# Side-chain changes in a minibinder against a sigma-70 region 2 protein

The target was an RNA polymerase sigma-70 region 2 domain-containing protein from Planctomycetia, possibly a single domain of it.

Target sequence: MTVETSKSLLDRLRSRPDDQMSWRRFAGLYAPLIRRWLVGQGTPDADAEDLAQEILMVIFRELPGFDHNGRKGAFRTWIRTVTVNRLRGYWRSRRVGAVSGMEERLALLEAEDGEPGRAWDREHDEHVVAQVMKLVEPEFAPSTWRAFRRTVVDGLSAAEAAAELGLTPNAVLIAKSRVLRRLREEVRGLVP

Starting sequence of the 93-residue binder: MLKEMKKMMRKIVATQSVIREAENLDELVEILEDFIYRYQDELKKLSEDEAIEVLEEMAERLTKVIMDDDKKIRKELKKEARKLVKKYFKELS

A model of the two together, with the target as the first chain:
């Protein structure tokens, strides 16, 4: 098995464009985030669902040609750009009732150093990590996952988690390391 | 408010632990600076001592999860956390 060559979600999508499982995982990961961004910019819920699907289809078509060129955060910046472009088109088509200052706000979201764009990037990273944790949790025994959560998420020392879980501290450290390695692998390229 | 700030801090530390490996001190300081910037309106509601408590705990947890609880890094990052909070509160006046 060649798990090492295409371990990240992004790598699997780029190397195997017909991988329906990986695309289903990607869409499940990103649809809620994109929908939340669209609603946050004033898009009605029903339209936001439709636009999120359109954005995912743009990503699906264009991902094979995406080249981050070694830049950290290039993927999330690209997702933000695609989203802003669709929002721009949406608001242009709805001239009646358009929110004042929308184009200025959208331009700030696109700016490389703008705070609105940084806020989306922070939300992106937190969302992706949280969702990937849910997606990979079934790959681990419950005790392994619990050891990871109690230490990394809840802040217990290895000794404290071990006592609570009936494990040795070394077993807790091994579990933490295994889960972290898997999570980092899955999100590689999606987050900086 | 202190309790809520600690909860937000802990969520950010967990996210950073997944994203970052083998960080140096400067990169950890950047995480602290971003937290202050992001939550400045909430930090205003705390005393300086309470804000120091939050940021020093953040420094401890970042070091524990990202740097294998290196005692030298922990001490230096806590020192930097205190300096950042004091700088922020001085700029409020």

The site combined nonpolar and charged surfaces. Binder helix 1 lay against target V129 and L183, and its end and the following loop offered backbone hydrogen bonds to target R184. Helix 2 faced target R122 and E126, while helix 3 reached target V152 and V153.

All structures and binding effects here were computed, not measured, and may be mistaken. Each mutant was compared with the parent sequence, meaning the best design up to that point.

## 1. T15K

Binder T15, in helix 1, rested against target E126 and V129. The predicted outcome of T15K was a large loss of binding. Lysine kept both neighbors, but binder V65 parted from target V152. The long side chain probably fitted poorly, despite the opposite charge nearby.

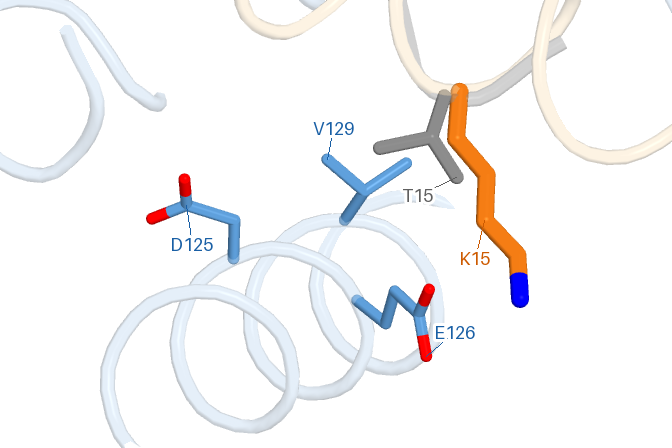
T15K beside target D125, E126 and V129, with the old side chain gray, the new one orange and target residues blue. Here and below, any dashes link polar atoms that lie close in one sampled model; some don't hold up in repeat predictions, and the text doesn't count them.

## 2. E21P

Binder E21, in the loop after helix 1, formed a salt bridge with target R184. By the model's reckoning, the E21P mutant bound about as well as the parent sequence. Proline made no lasting target contact, suggesting that the bridge was dispensable. Neutral changes such as this were not retained.

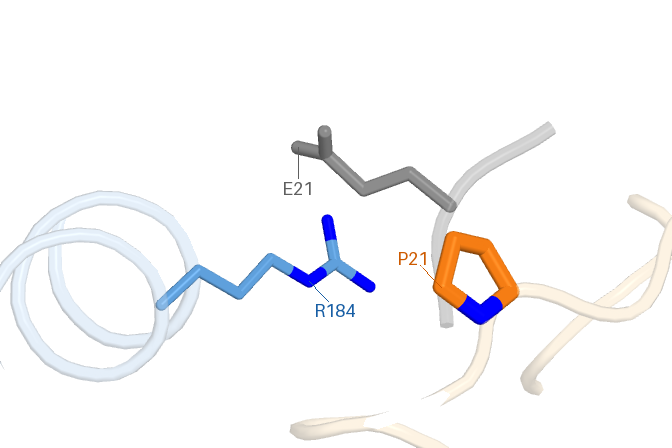
E21P beside target R184.

## 3. T15V and V18I

In binder helix 1, T15 touched target E126 and V129, and V18 touched target V129 and L183. For predicted binding, T15V with V18I was inconsequential. Those contacts persisted, and isoleucine also reached target M133. Both changes preserved branching at the beta carbon, which may explain the tolerance.

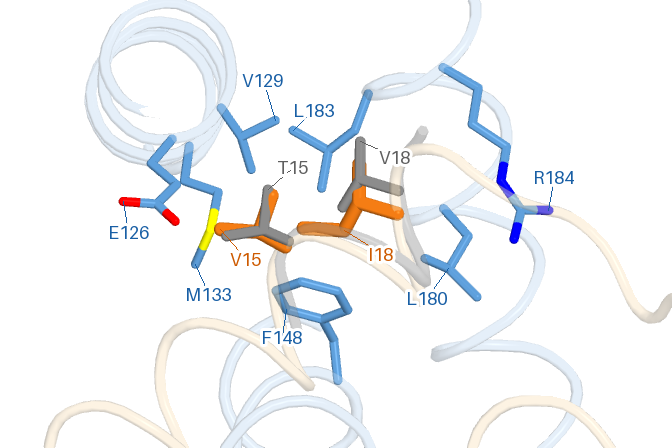
T15V and V18I among target E126, V129, M133 and L183.

## 4. A14W

Binder A14, in helix 1, only grazed target V152 and V153. A14W left modelled engagement of the target essentially unchanged. Tryptophan lay against both valines and target V129, A130 and M133. The cost of accommodating its ring may have offset the added nonpolar contact.

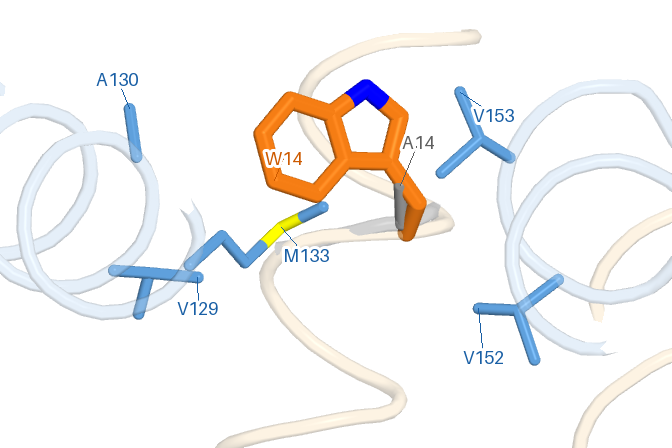
A14W with target V129, A130, M133, V152 and V153.

## 5. T15N and V18Y

This mutant placed asparagine and tyrosine at binder positions 15 and 18, whose original residues shared target V129. The model rated it a far weaker binder than the parent sequence. No reliable bound arrangement emerged, so contacts could not explain the loss. Crowding by tyrosine was plausible, but neither change was tested alone.

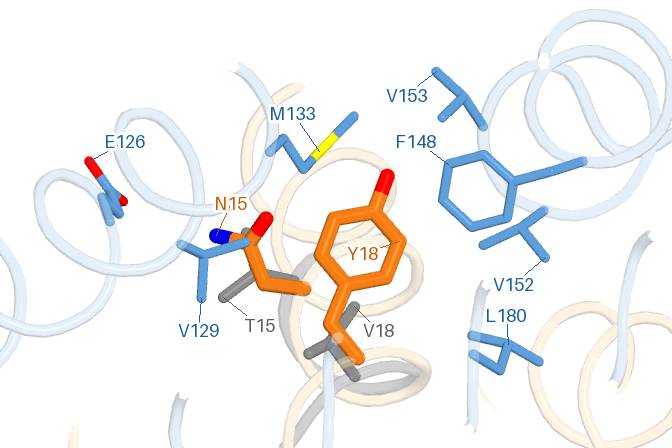
T15N and V18Y with target E126, V129, M133 and F148.

## 6. V65I

Binder V65, in helix 3, leaned on target V152. For predicted binding, V65I was beneficial, and it entered the parent sequence. Isoleucine kept that contact and gained a backbone hydrogen bond to target K176, while binder R38 and E42 formed new polar interactions with target R122. The extra carbon may have seated helices 2 and 3 more favorably.

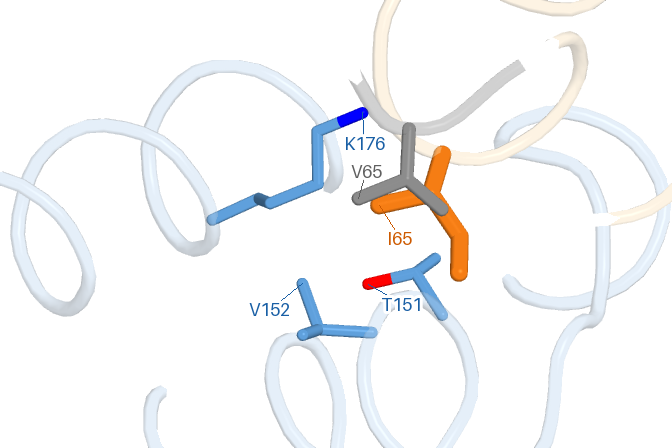
V65I beside target T151, V152 and K176.

## 7. E21Q

In the new parent sequence, binder loop residue E21 lay against target R184. The computed outcome of E21Q was a loss of binding. The binder shifted, glutamine met target P192, and the backbone hydrogen bonds from binder V18 and R20 to target R184 disappeared. Since proline had removed the same charge harmlessly, the shift was the likelier cause.

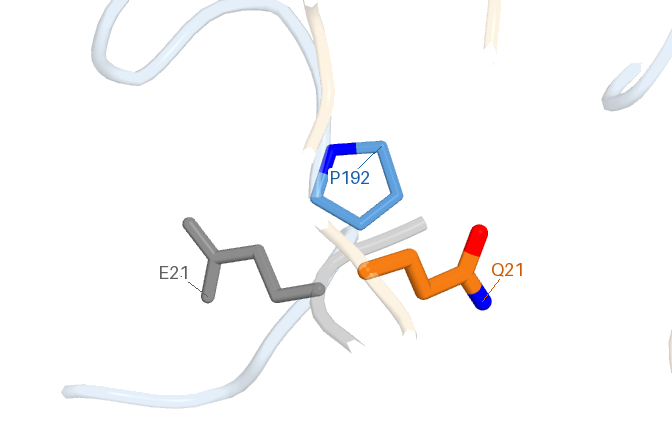
E21Q near target P192, with the old binder superimposed on the new pose.

## 8. T15F

T15F put an aromatic ring where the binder's threonine had met target E126 and V129. By the model's reckoning, this mutant bound more weakly than the parent sequence. Phenylalanine kept those contacts, but binder I19 lost target D125 and V129. Like lysine, it seemed too large to fit without disturbing packing elsewhere.

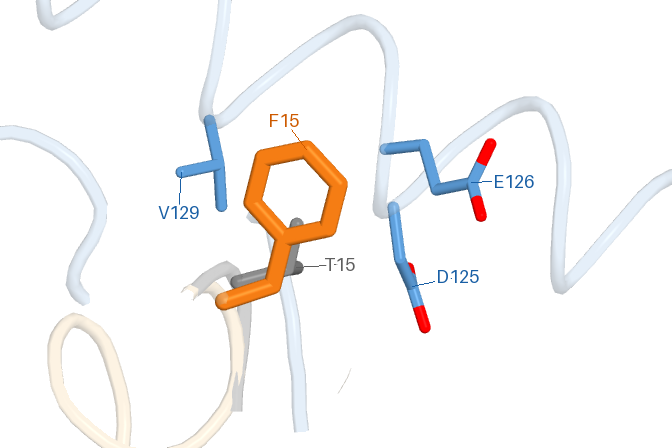
T15F beside target D125, E126 and V129.

## 9. K64Q

Binder K64, in helix 3, formed a salt bridge with target E160. K64Q made little difference to predicted binding. Glutamine hydrogen-bonded to the backbone of target L156, and its own backbone bonded to target K176. These bonds may have compensated for the lost charge pair.

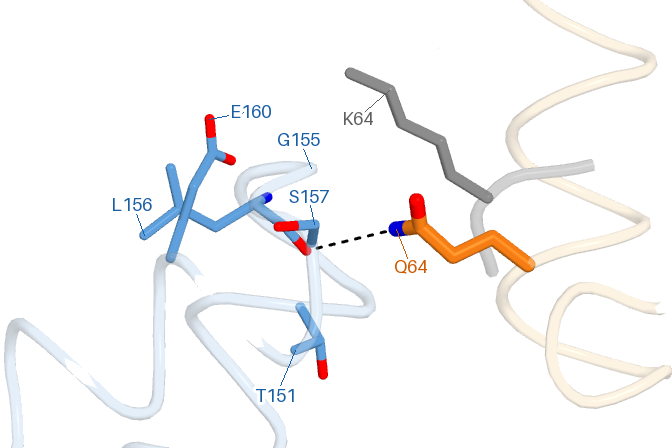
K64Q with target G155, L156, S157 and E160.

## 10. V18A

Binder V18 nestled against target V129 and L183, with its backbone bonded to target R184. The predicted outcome of V18A was a large loss. Alanine preserved the hydrogen bond but neither nonpolar contact, and binder T15 and I19 also lost contacts. A methyl group was apparently too small to anchor helix 1.

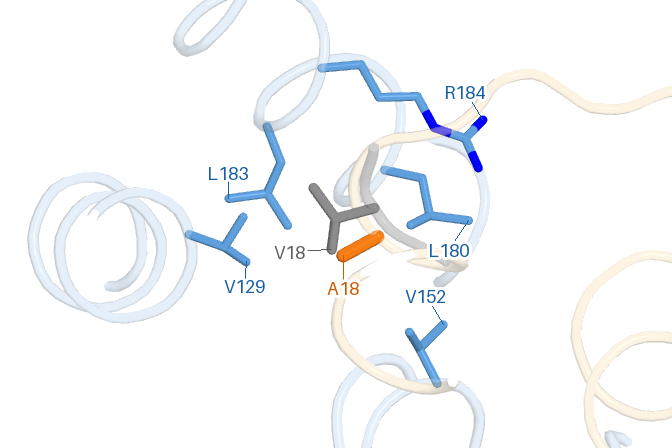
V18A among target V129, L183 and R184.

## 11. I66Y

Binder I66, in helix 3, had no persistent contact with the target. The model judged the I66Y mutant a stronger binder than the parent sequence, and the change was kept. Tyrosine only brushed target R184, while binder A14 gained contact with target V153, binder K64 bonded to the backbone of target G155, and binder V18 lost its bond to R184. These mixed effects did not clearly explain the gain.

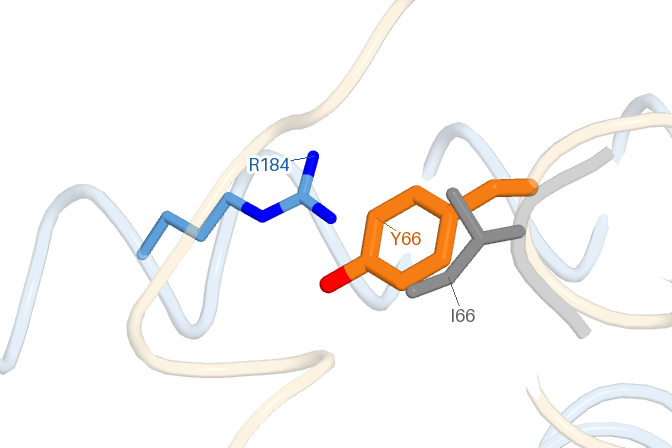
I66Y near target R184.

## 12. V18L

Binder V18 still sat against target V129 and L183. For modelled binding, V18L was very harmful. Leucine kept V129 and reached target M133, F148 and V152, but left L183. Given that isoleucine had been tolerated, the position probably required a beta-branched shape as well as nonpolar bulk.

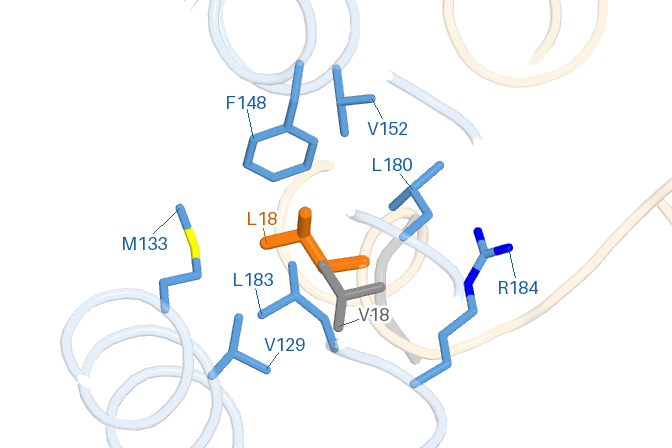
V18L among target V129, M133, F148, V152 and L183.

## 13. T15V

Binder T15, now touching only target V129, was changed to valine on its own. The predicted outcome was no appreciable change. Valine contacted target E126 and V129. Because it resembles threonine in shape but lacks the hydroxyl, compact size appeared to matter more here than polarity.

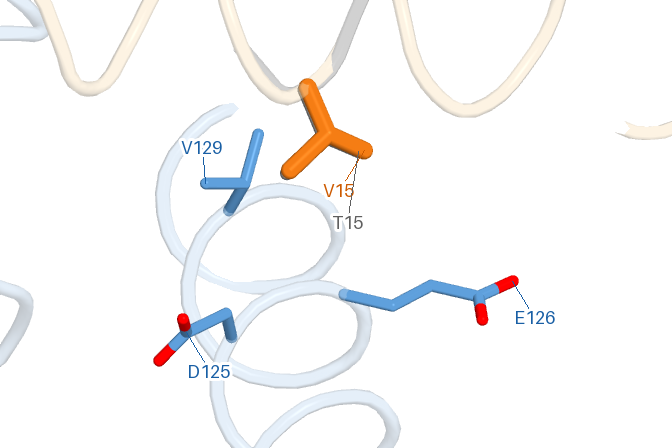
T15V beside target D125, E126 and V129.

## 14. I12Y and S17A

In binder helix 1, I12 made no stable target contact, and the S17 backbone bonded to target R184. By the model's reckoning, I12Y with S17A bound more strongly than the parent sequence, and both were carried forward. Tyrosine skimmed target E126, and alanine kept the backbone bond. Binder V18 regained its bond to R184, and binder R38 paired with target D121. Alanine's preference for helices may have helped, but the two contributions could not be separated.

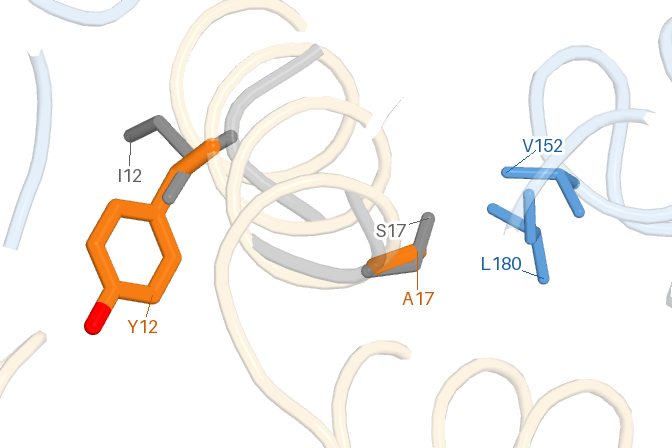
I12Y and S17A with target V152 and L180.

## 15. D41S

Binder D41, in helix 2, formed a salt bridge with target R118 but lay near the like charge of target E115. For predicted binding, D41S was inconsequential. Serine hydrogen-bonded to E115, and the removal of an attraction and a repulsion probably balanced out.

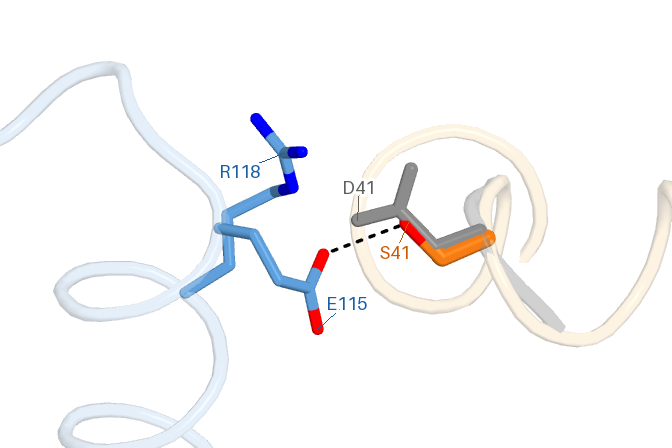
D41S with target E115 and R118.

## 16. R38Q

Binder R38, in helix 2, paired with target D121 and touched target R122, close to the positive target R76. R38Q left computed engagement about the same. Glutamine retained the packing and backbone hydrogen bond with R122, suggesting that arginine's charge offered little net benefit on this mixed surface.

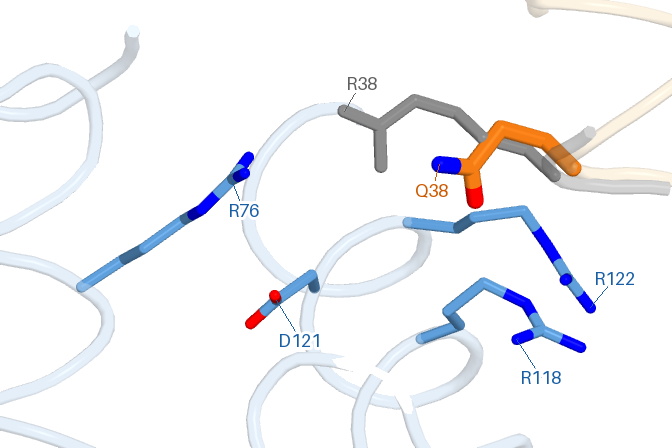
R38Q among target R76, R118, D121 and R122.

## 17. E21R and K64H

Binder E21 and K64 formed salt bridges with target R184 and E160, respectively. The model rated the mutant carrying E21R and K64H about as good a binder as the parent sequence. Arginine lay against R184 despite their like charges, while histidine touched target L156 and S157 and made a backbone bond to target K176. Neither bridge seemed essential, although opposing effects could have cancelled.

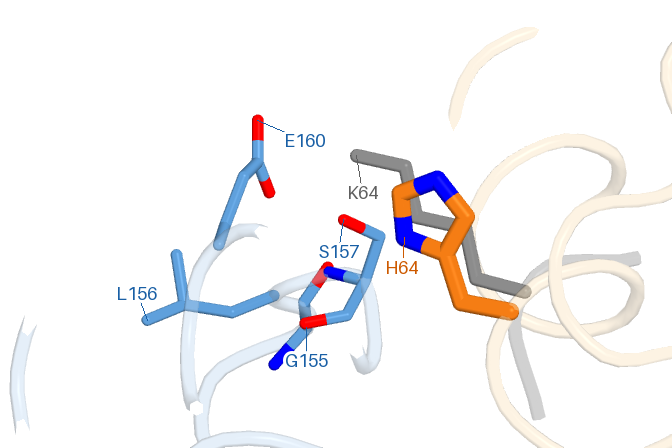
K64H with target G155, L156, S157 and E160.

## The resulting design and the target's preferences

The best design carried I12Y, S17A, V65I and I66Y, and was predicted to bind far better than the start, with a confidently modelled interface.

Final sequence: MLKEMKKMMRKYVATQAVIREAENLDELVEILEDFIYRYQDELKKLSEDEAIEVLEEMAERLTKIYMDDDKKIRKELKKEARKLVKKYFKELS

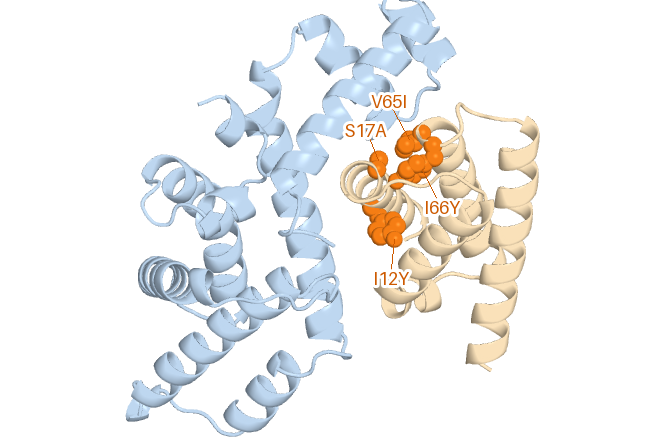
The final complex, with the target pale blue, the binder pale orange and side chains that differ from the start as orange spheres.

The predictions favored a closely fitted core, with binder positions 15, 18 and 19 gathered around target V129 and the neighboring backbone bonded to target R184. Position 15 suited compact threonine or valine, rather than lysine or phenylalanine. Position 18 suited valine and tolerated isoleucine, whereas alanine and leucine were very costly, as was tyrosine combined with T15N.

Around that core, the predictions favored isoleucine at binder position 65 against target V152, tyrosine at the peripheral position 66, and Y12 together with A17. The salt bridges of binder positions 21, 38, 41 and 64 appeared replaceable, although E21Q, which shifted the binder, was a change to avoid. Overall, the modelled target preferred beta-branched side chains of matching size at the core, and additional contact alone did not ensure a better design.